Researcher: The target is a bacterial polymerase nucleotidyl transferase domain-containing protein: MKTSIDKAREYADVLRTKLGARLMSVVLFGSQARGDAREGSDYDFLVVVDKRTQDVREAVLDAGVEMLNRYDQLFGALLYSEAEWQESRRFPIGWNIQREGIVL

The starting nanobody, numbered sequentially along its chain, is: DVQLVESGGGLVQPGGSLRLSCAASGRTFSKYYMGWFRQAPGKEREFVVAITTDGNTYDAVSLEGRFTISRDNAKNTVYLQINSLRPEDTAVYYCASLLYIAADLSETEEGAAYWGQGTLVTVSS

The predicted pose of the binder on its target:
């Protein structure tokens, strides 16, 4: 039986396989990271890539589809480039992710 | 295996309000981020608003907060409230289920897994 964190790491591994060096960071946040998720709750991720090219966007979509097919759960992503993420760190969403997030 | 059906479109006068509905079927509806897009005649489809499963919303800044998304997971329905309608809001409005939301919201369309057929909103000049 896989734990919540095991599934989150599985998603991150799927992303690494598809994106390689283009993947900068994957951070679990939201209820799963806080530890207040209920059984079957969705996952929220910050996915930081070097650039959001078309093939990167397709890979992130495909990763989400793979996990949905495996677990019937959304592994939802906020998809940012590195530059966009650095800008967002100055706002509440960035603060929350930095405080509660689990880097995978 | 999610189907999305928009409703609530029609002819409205400038300054009016309209609420669109997107009814979803399928076991995973409550499990998606959801979004609204629109396509005006002769233009590319554009992002309007999105909502996460936790209820956080993302809206196009150019729409000046006139568009509000909400969801009712018990009814498997997403709503778009459009206020202060203008002739330039005339478009076919689509709902979509999303696997990601991009930081540049204009790129979020490629995160859509399922699309509705659209509902036409016409704002008379």
């Amino acid at each position: 039986m896989k734990t919540s964190i095991d599934k989150a790491r599985e998603y991150a591994d799927v992303l690494r396989t598809k994106l390689g060096a283009r993947l900068m960071s994957v951070v679990l946040f939201g209820s799963q990271a806080r530890g207040d998720a209920r059984e079957g709750s969705d996952y929220d991720f910050l996915v930081v890539v070097d650039k959001r090219t078309q093939d990167v966007r397709e890979a992130v979509l495909d990763a989400g589809v793979e996990m949905l097919n495996r677990y019937d759960q959304l592994f939802g992503a906020l998809l940012y480039s590195e530059a966009e993420w650095q800008e967002s760190r100055r706002f509440p969403i960035g603060w929350n992710i930095q405080r509660e997030g689990i880097v995978l | 295996d999610v189907q999305l059906v928009e409703s609530g479109g029609g002819l409205v006068q400038p300054g009016g309000s309209l609420r669109l509905s997107c009814a979803a079927s399928g076991r995973t509806f409550s499990k998606y981020y959801m979004g609204w897009f629109r396509q005006a005649p002769g233009k590319e489809r554009e992002f309007v608003v999105a909502i996460t499963t936790d209820g956080n919303t993302y809206d196009a800044v150019s729409l000046e907060g006139r568009f509000t998304i909400s969801r009712d997971n018990a009814k498997n329905t997403v709503y778009l409230q459009i206020n202060s309608l203008r002739p330039e809001d005339t478009a076919v409005y689509y709902c979509a289920s999303l696997l990601y939301i991009a930081a540049d919201l204009s790129e979020t369309e490629e995160g859509a897994a399922y699309w509705g057929q659209g509902t036409l909103v016409t704002v008379s000049s």

Modeller: Every structure and binding outcome here is a computed prediction, not a measurement.

Researcher: Binder Tyr58 only grazes target Leu78 and Ile93, and binder Ala113 has no steady contact. Does the Y58F/A113L variant retain less affinity than the starting sequence?

Modeller: No, it is predicted to hold more, and it becomes the parent sequence. Phe58 settles against target Leu78, while Leu113 brushes target Val65 and Leu68. Binder Lys31 loses a hydrogen bond to target Gly40. Both substitutions bring more hydrophobic side chains to hydrophobic surface, which may help, though neither can be credited alone.

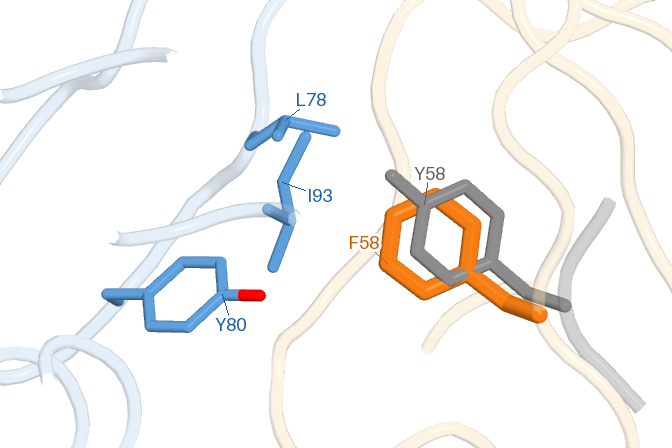
Y58F near target Leu78 and Ile93, with the old side chain gray, the new one orange and target residues blue. In every panel, a dashed line is a polar contact in that particular model; a bond that most other predictions lack is treated as absent in the text.

Researcher: Binder Leu99, in CDR3, lies against target Leu61, Gly64 and Val65; binder Asp104 skims target Arg52 and Glu84. What does L99F/D104T do to affinity?

Modeller: It lowers predicted affinity sharply. Phe99 additionally reaches target Leu68 and Leu74, and Thr104 hydrogen-bonds to Arg52 and Glu84, but binder Tyr100 and Glu107 lose some packing. The larger ring may displace the loop.

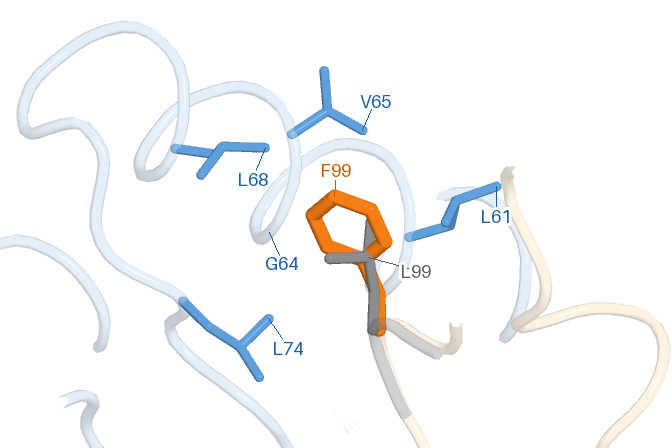
L99F among target Leu61, Gly64, Val65, Leu68 and Leu74.

Researcher: Binder Ala102 lightly touches target Arg52 and Leu79, as binder Gly111 does target Leu61. Could you help me understand how A102V/G111A affects recognition?

Modeller: Modelled recognition suffers badly. Val102 presses closer to Arg52 and Leu79 and Ala111 stays peripheral, while binder Glu107 and Glu110 stop packing against target Arg57. Perhaps the loop has little room for added bulk.

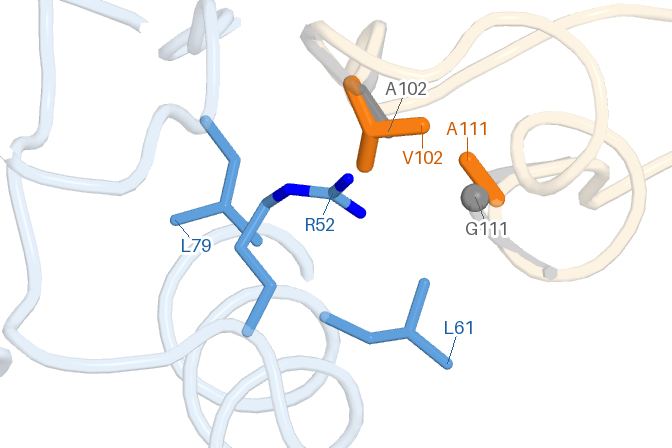
A102V/G111A with target Arg52, Leu61 and Leu79.

Researcher: Binder Ala103 rests on target Tyr80 and Glu84, with a backbone hydrogen bond to target Leu79. Briefly: A103G and binding?

Modeller: It improves predicted binding and joins the parent sequence. Gly103 keeps only the backbone bond, and binder Tyr100 and Glu107 lose some packing. However, binder Ala102 now meets target Arg52, and the backbone of binder Asp104 bonds to Glu84. Glycine's flexibility may let the loop settle differently.

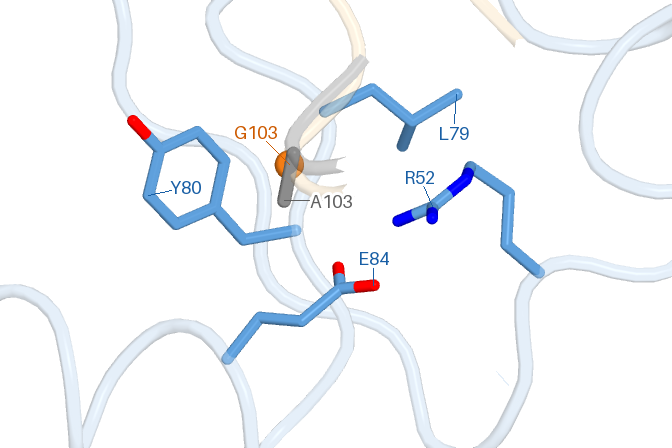
A103G beside target Leu79, Tyr80 and Glu84.

Researcher: Binder Ala102 contacts target Arg52, and binder Glu107 forms salt bridges with target Arg52 and Arg57. Does A102W/E107Y retain less affinity than the parent sequence?

Modeller: Yes, far less is predicted. Both rings lie against Arg52, and Trp102 also reaches target Leu79, but the salt bridges disappear. Aromatic contact is probably a poor replacement for charge pairing, although tryptophan's bulk could also be responsible.

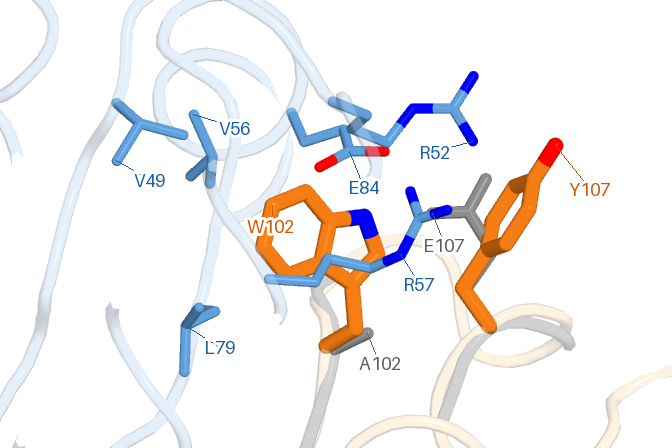
A102W/E107Y with target Arg52, Arg57 and Leu79.

Researcher: Binder Tyr32, in CDR1, leans on target Leu68, and binder Gly103 bonds to the backbone of target Leu79. What does Y32G/G103R do to affinity?

Modeller: It raises computed affinity, so this design becomes the parent sequence. Gly32's backbone hydrogen-bonds to target Asp42, and Arg103 keeps the Leu79 bond while covering target Tyr80 and Glu84. Binder Asp54 gains a salt bridge with target Arg34 and a backbone bond to target Asp44, though binder Tyr33, Ala102 and Asp104 lose contacts. Removing the ring may let CDR1 and CDR2 sit closer, but the substitutions' effects cannot be separated.

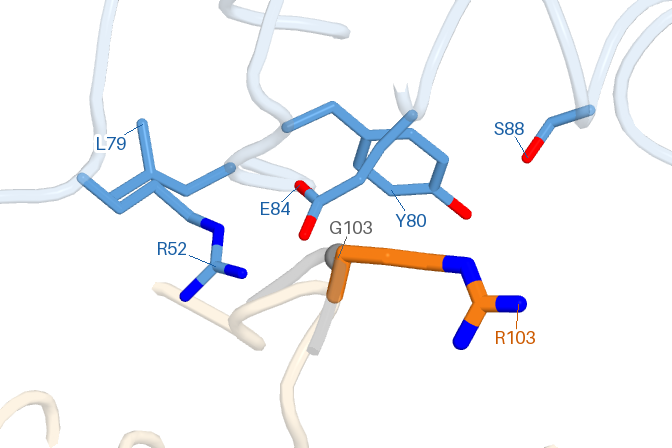
G103R beside target Leu79, Tyr80 and Glu84.

Researcher: Binder Asp54 pairs with target Arg34 but sits near the target's negatively charged Asp44 and Glu100. Could you explain the effect of D54S on recognition?

Modeller: Predicted recognition looks essentially the same, so Asp54 stays. Ser54 gives up the salt bridge and hydrogen-bonds to Asp44 through both side chain and backbone. The new bond and relieved repulsion plausibly offset the lost attraction.

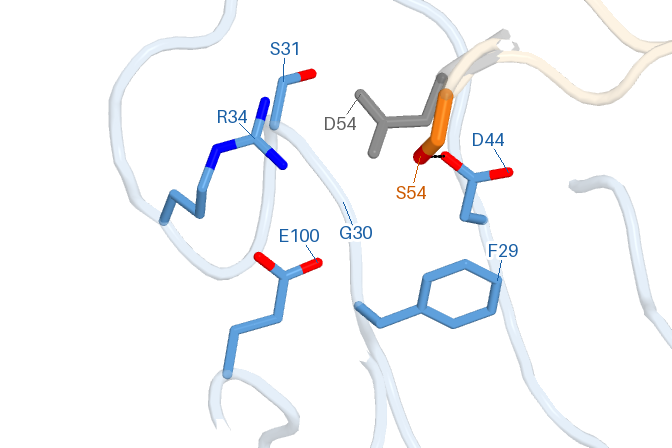
D54S near target Arg34, Asp44 and Glu100.

Researcher: Binder Arg27 forms a salt bridge with target Asp72; binder Tyr100 nestles among target Arg57, Val60, Leu61, Ala77 and Leu79. Briefly: R27N/Y100S and binding?

Modeller: It greatly impairs predicted binding. Asn27 has no lasting contact, and Ser100 touches only Ala77. Serine probably leaves this largely hydrophobic site underfilled, and the lost salt bridge may add to the cost.

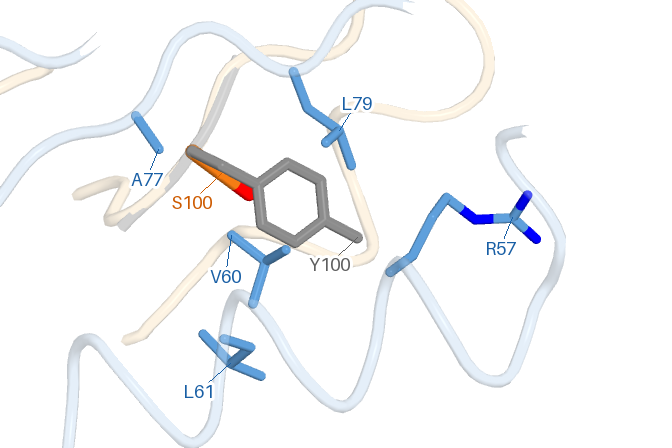
Y100S among target Arg57, Val60, Leu61, Ala77 and Leu79.

Researcher: Binder Ser30 grazes target Asp42 and Leu74, while binder Arg103 lies along target Tyr80 and Glu84. Does S30L/R103S retain less affinity?

Modeller: No, it retains about the same predicted affinity, and the parent sequence stands. Leu30 finds no steady partner. Ser103 preserves the packing and backbone bond, adding hydrogen bonds to target Arg52, Leu79 and Glu84. That suggests a positive charge is dispensable here.

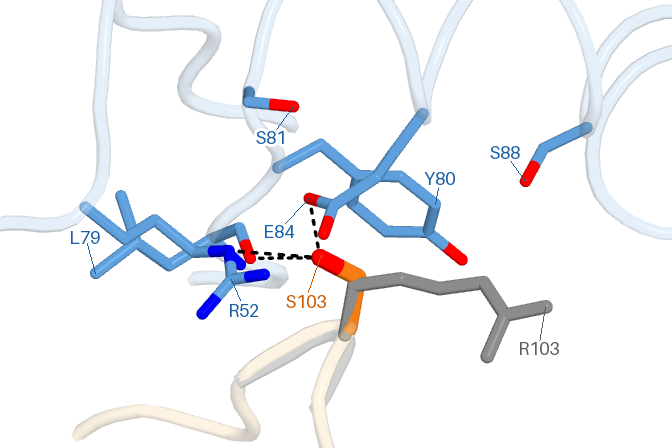
R103S with target Arg52, Leu79, Tyr80 and Glu84.

Researcher: Binder Asp54 touches target Gly30, Arg34 and Asp44, and binder Ala112 just reaches target Leu61. What does D54E/A112L do to affinity?

Modeller: It lowers modelled affinity substantially. Glu54 keeps the Arg34 salt bridge and bonds to the backbone of target Ser31, but loses its backbone bond to Asp44 while remaining near that like charge. Leu112 stays marginal, and binder Tyr33 and Asn56 lose contacts. The longer acid may push neighbouring residues out of position.

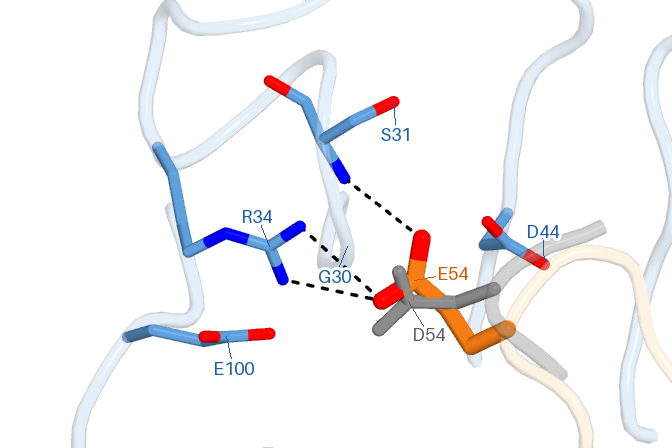
D54E near target Gly30, Ser31, Arg34 and Asp44.

Researcher: Binder Phe58 sits against target Leu78, and binder Arg103 against target Tyr80 and Glu84. I wonder how F58Y/R103A affects recognition.

Modeller: Recognition is predicted to suffer. Both replacements keep those contacts, so the local picture doesn't explain it. Elsewhere, binder Asp54 loses its backbone bond to target Asp44, and binder Asn56 and Tyr100 lose some packing, which may reflect a wider shift.

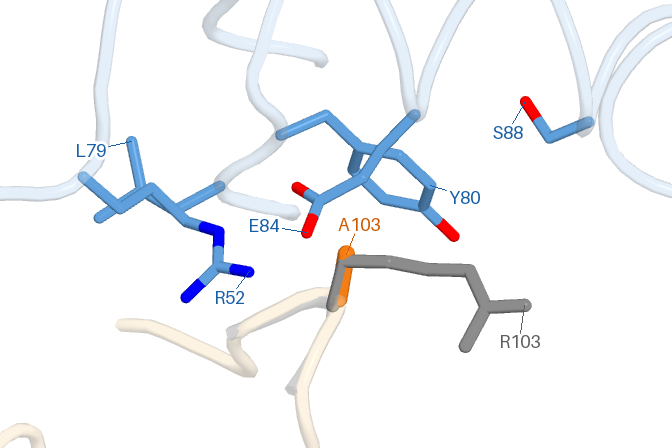
R103A beside target Leu79, Tyr80 and Glu84.

Researcher: Binder Ile101 makes backbone hydrogen bonds with target Ala77 and Leu79, its side chain resting on target Leu78. Briefly: I101F and binding?

Modeller: It severely impairs computed binding. Phe101 keeps those contacts, but others rearrange: binder Tyr33 and Asp54 lose hydrogen bonds to target Gly76 and Asp44, respectively, despite new contacts from binder Tyr33 and Thr53. The ring may crowd the adjacent loops.

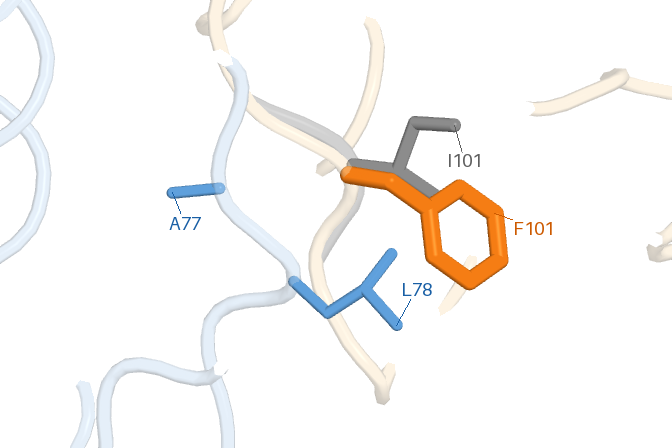
I101F with target Ala77 and Leu78.

Researcher: Binder Gly32 bonds through its backbone to target Asp42, and binder Tyr100 fills the site around target Leu61 and Leu79. Does G32L/Y100S retain less affinity?

Modeller: Yes, it is expected to retain much less. Leu32 trades the Asp42 bond for contact with target Leu74, Ser100 again reaches only target Ala77, and binder Tyr33 and Asp54 lose contacts. Both designs containing Y100S fare poorly, suggesting that the ring matters, though neither isolates it.

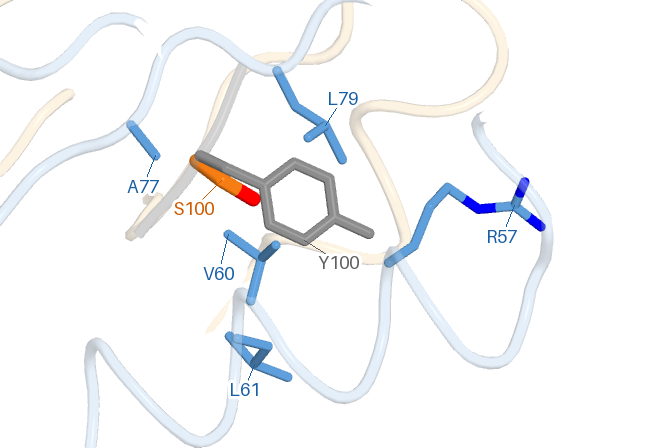
Y100S with target Arg57, Leu61, Ala77 and Leu79.

Researcher: Binder Gly32 and Thr53 both contact target Asp42. What does G32D/T53I do to affinity?

Modeller: Predicted affinity falls steeply. Asp32 meets target Leu74 and loses the backbone bond to Asp42, while Ile53 still touches Asp42. Binder Lys31 and Leu99 gain contacts, but binder Asp54 loses its bond to target Asp44. Tyrosine, leucine and aspartate at binder position 32 all lack glycine's bond, so a side chain there may obstruct that arrangement.

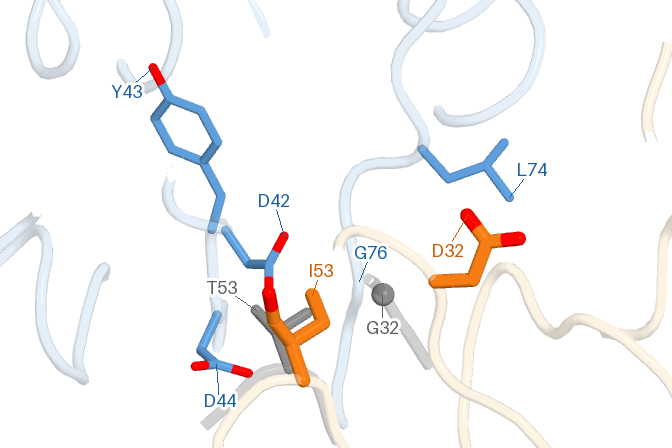
G32D/T53I near target Asp42, Asp44 and Leu74.

Researcher: Binder Ile101 lies along the target strand at Leu78. Could you help me understand what I101Y does to recognition?

Modeller: Modelled recognition suffers greatly. Tyr101 keeps its backbone bonds and also reaches target Tyr80, but binder Arg103 loses its backbone bond to target Leu79 while gaining a salt bridge with target Glu87. As with phenylalanine, a ring seems to disturb the surrounding hydrogen bonds.

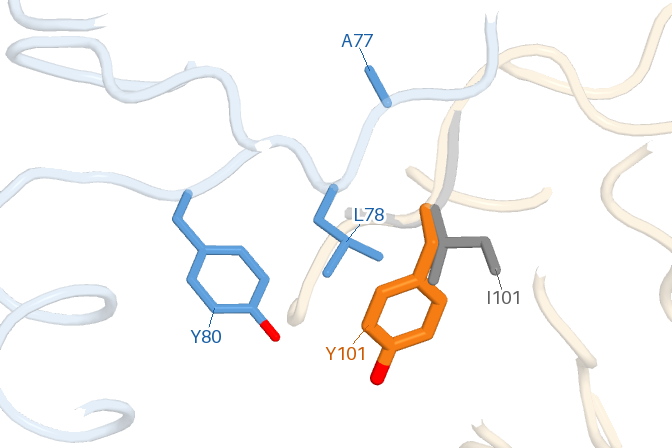
I101Y beside target Ala77, Leu78 and Tyr80.

Researcher: Binder Tyr33 hydrogen-bonds to target Asp44 and the backbone of target Gly76, and lies against target Ala77. Binder Gly111 skims target Leu61. Briefly: Y33L/G111L and binding?

Modeller: It strongly impairs predicted binding. The modelled placement is too uncertain to describe new contacts. Leucine cannot make tyrosine's side-chain hydrogen bonds, which is a plausible cause, but bulk at binder position 111 may contribute.

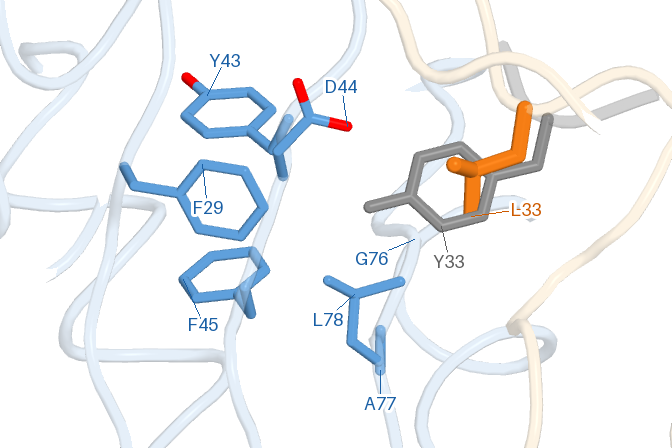
Y33L with target Asp44, Gly76 and Ala77.

Researcher: Binder Tyr33 links target Asp44 and Gly76, and binder Thr53 rests on target Asp42. Does Y33V/T53M retain less affinity than the parent sequence?

Modeller: Yes, far less in the prediction. Val33 touches only Gly76 and makes no hydrogen bonds to the target. Met53 keeps the Asp42 contact and adds a backbone bond to Asp44. Losing tyrosine's reach and hydroxyl is the likelier cause, though it isn't isolated.

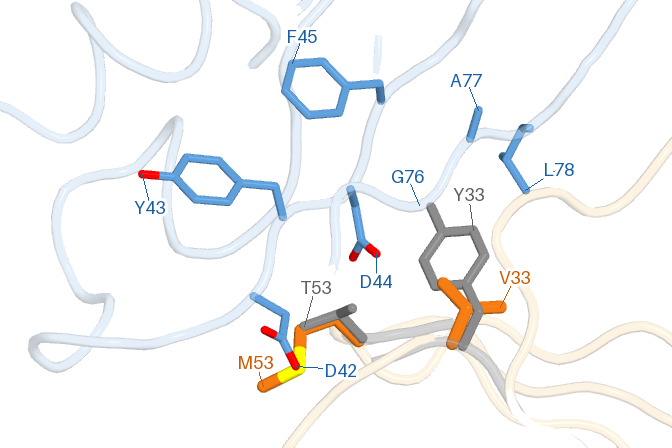
Y33V/T53M near target Asp42, Asp44 and Gly76.

Researcher: Binder Thr53 meets target Asp42, and binder Arg103 covers target Tyr80 and Glu84. What does T53Y/R103Y do to affinity?

Modeller: Nothing meaningful; predicted affinity holds steady, and the parent sequence stays. Both tyrosines keep the old contacts. Tyr53 adds target Ser41 and a backbone bond to target Asp44, while Tyr103 adds target Arg52. Both positions appear to have room for a ring, without a net benefit.

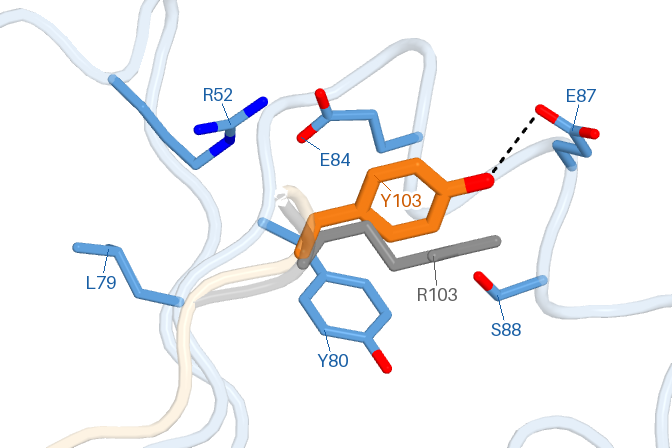
R103Y with target Arg52, Leu79, Tyr80 and Glu84.

Researcher: Which design is best overall?

Modeller: The one carrying Y32G/Y58F/A103R/A113L, predicted to bind far better than the start, with a confidently modelled interface: DVQLVESGGGLVQPGGSLRLSCAASGRTFSKGYMGWFRQAPGKEREFVVAITTDGNTFDAVSLEGRFTISRDNAKNTVYLQINSLRPEDTAVYYCASLLYIARDLSETEEGALYWGQGTLVTVSS

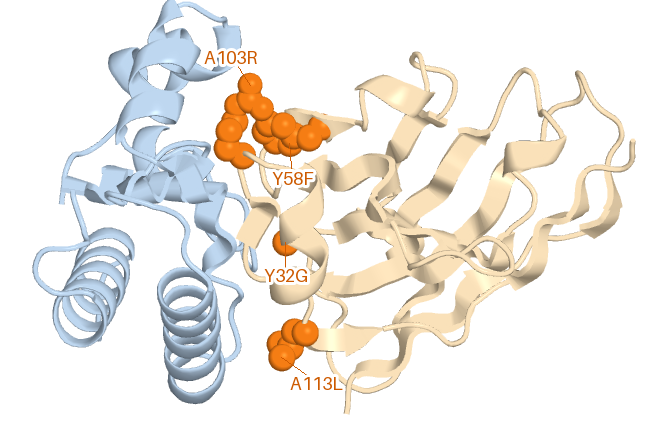
The whole final complex, with the target pale blue, the binder pale orange and side chains that differ from the start as orange spheres.

Researcher: What does this target want from a binder?

Modeller: The predictions favor a CDR3 whose backbone pairs with the target strand at Ala77 and Leu79. Along it, they favor binder Leu99 and Ile101 as aliphatic side chains, Tyr100's ring between the target's helix and strand, and acidic Glu107 and Glu110 facing the target's Arg52 and Arg57 patch.

In the binder's other loops, they favor glycine at 32, a hydrogen-bonding tyrosine at 33, a short polar residue at 54 and phenylalanine at 58. Binder position 103 accepts varied side chains, although alanine fares less well.

They disfavor rings at binder position 101. Paired substitutions also argue, less certainly, against enlarging binder residues 32, 54, 99, 102 or 111, shrinking Tyr33 or Tyr100, or removing Glu107's charge. Extra contacts at one residue often fail to improve predicted binding when its neighbours lose theirs.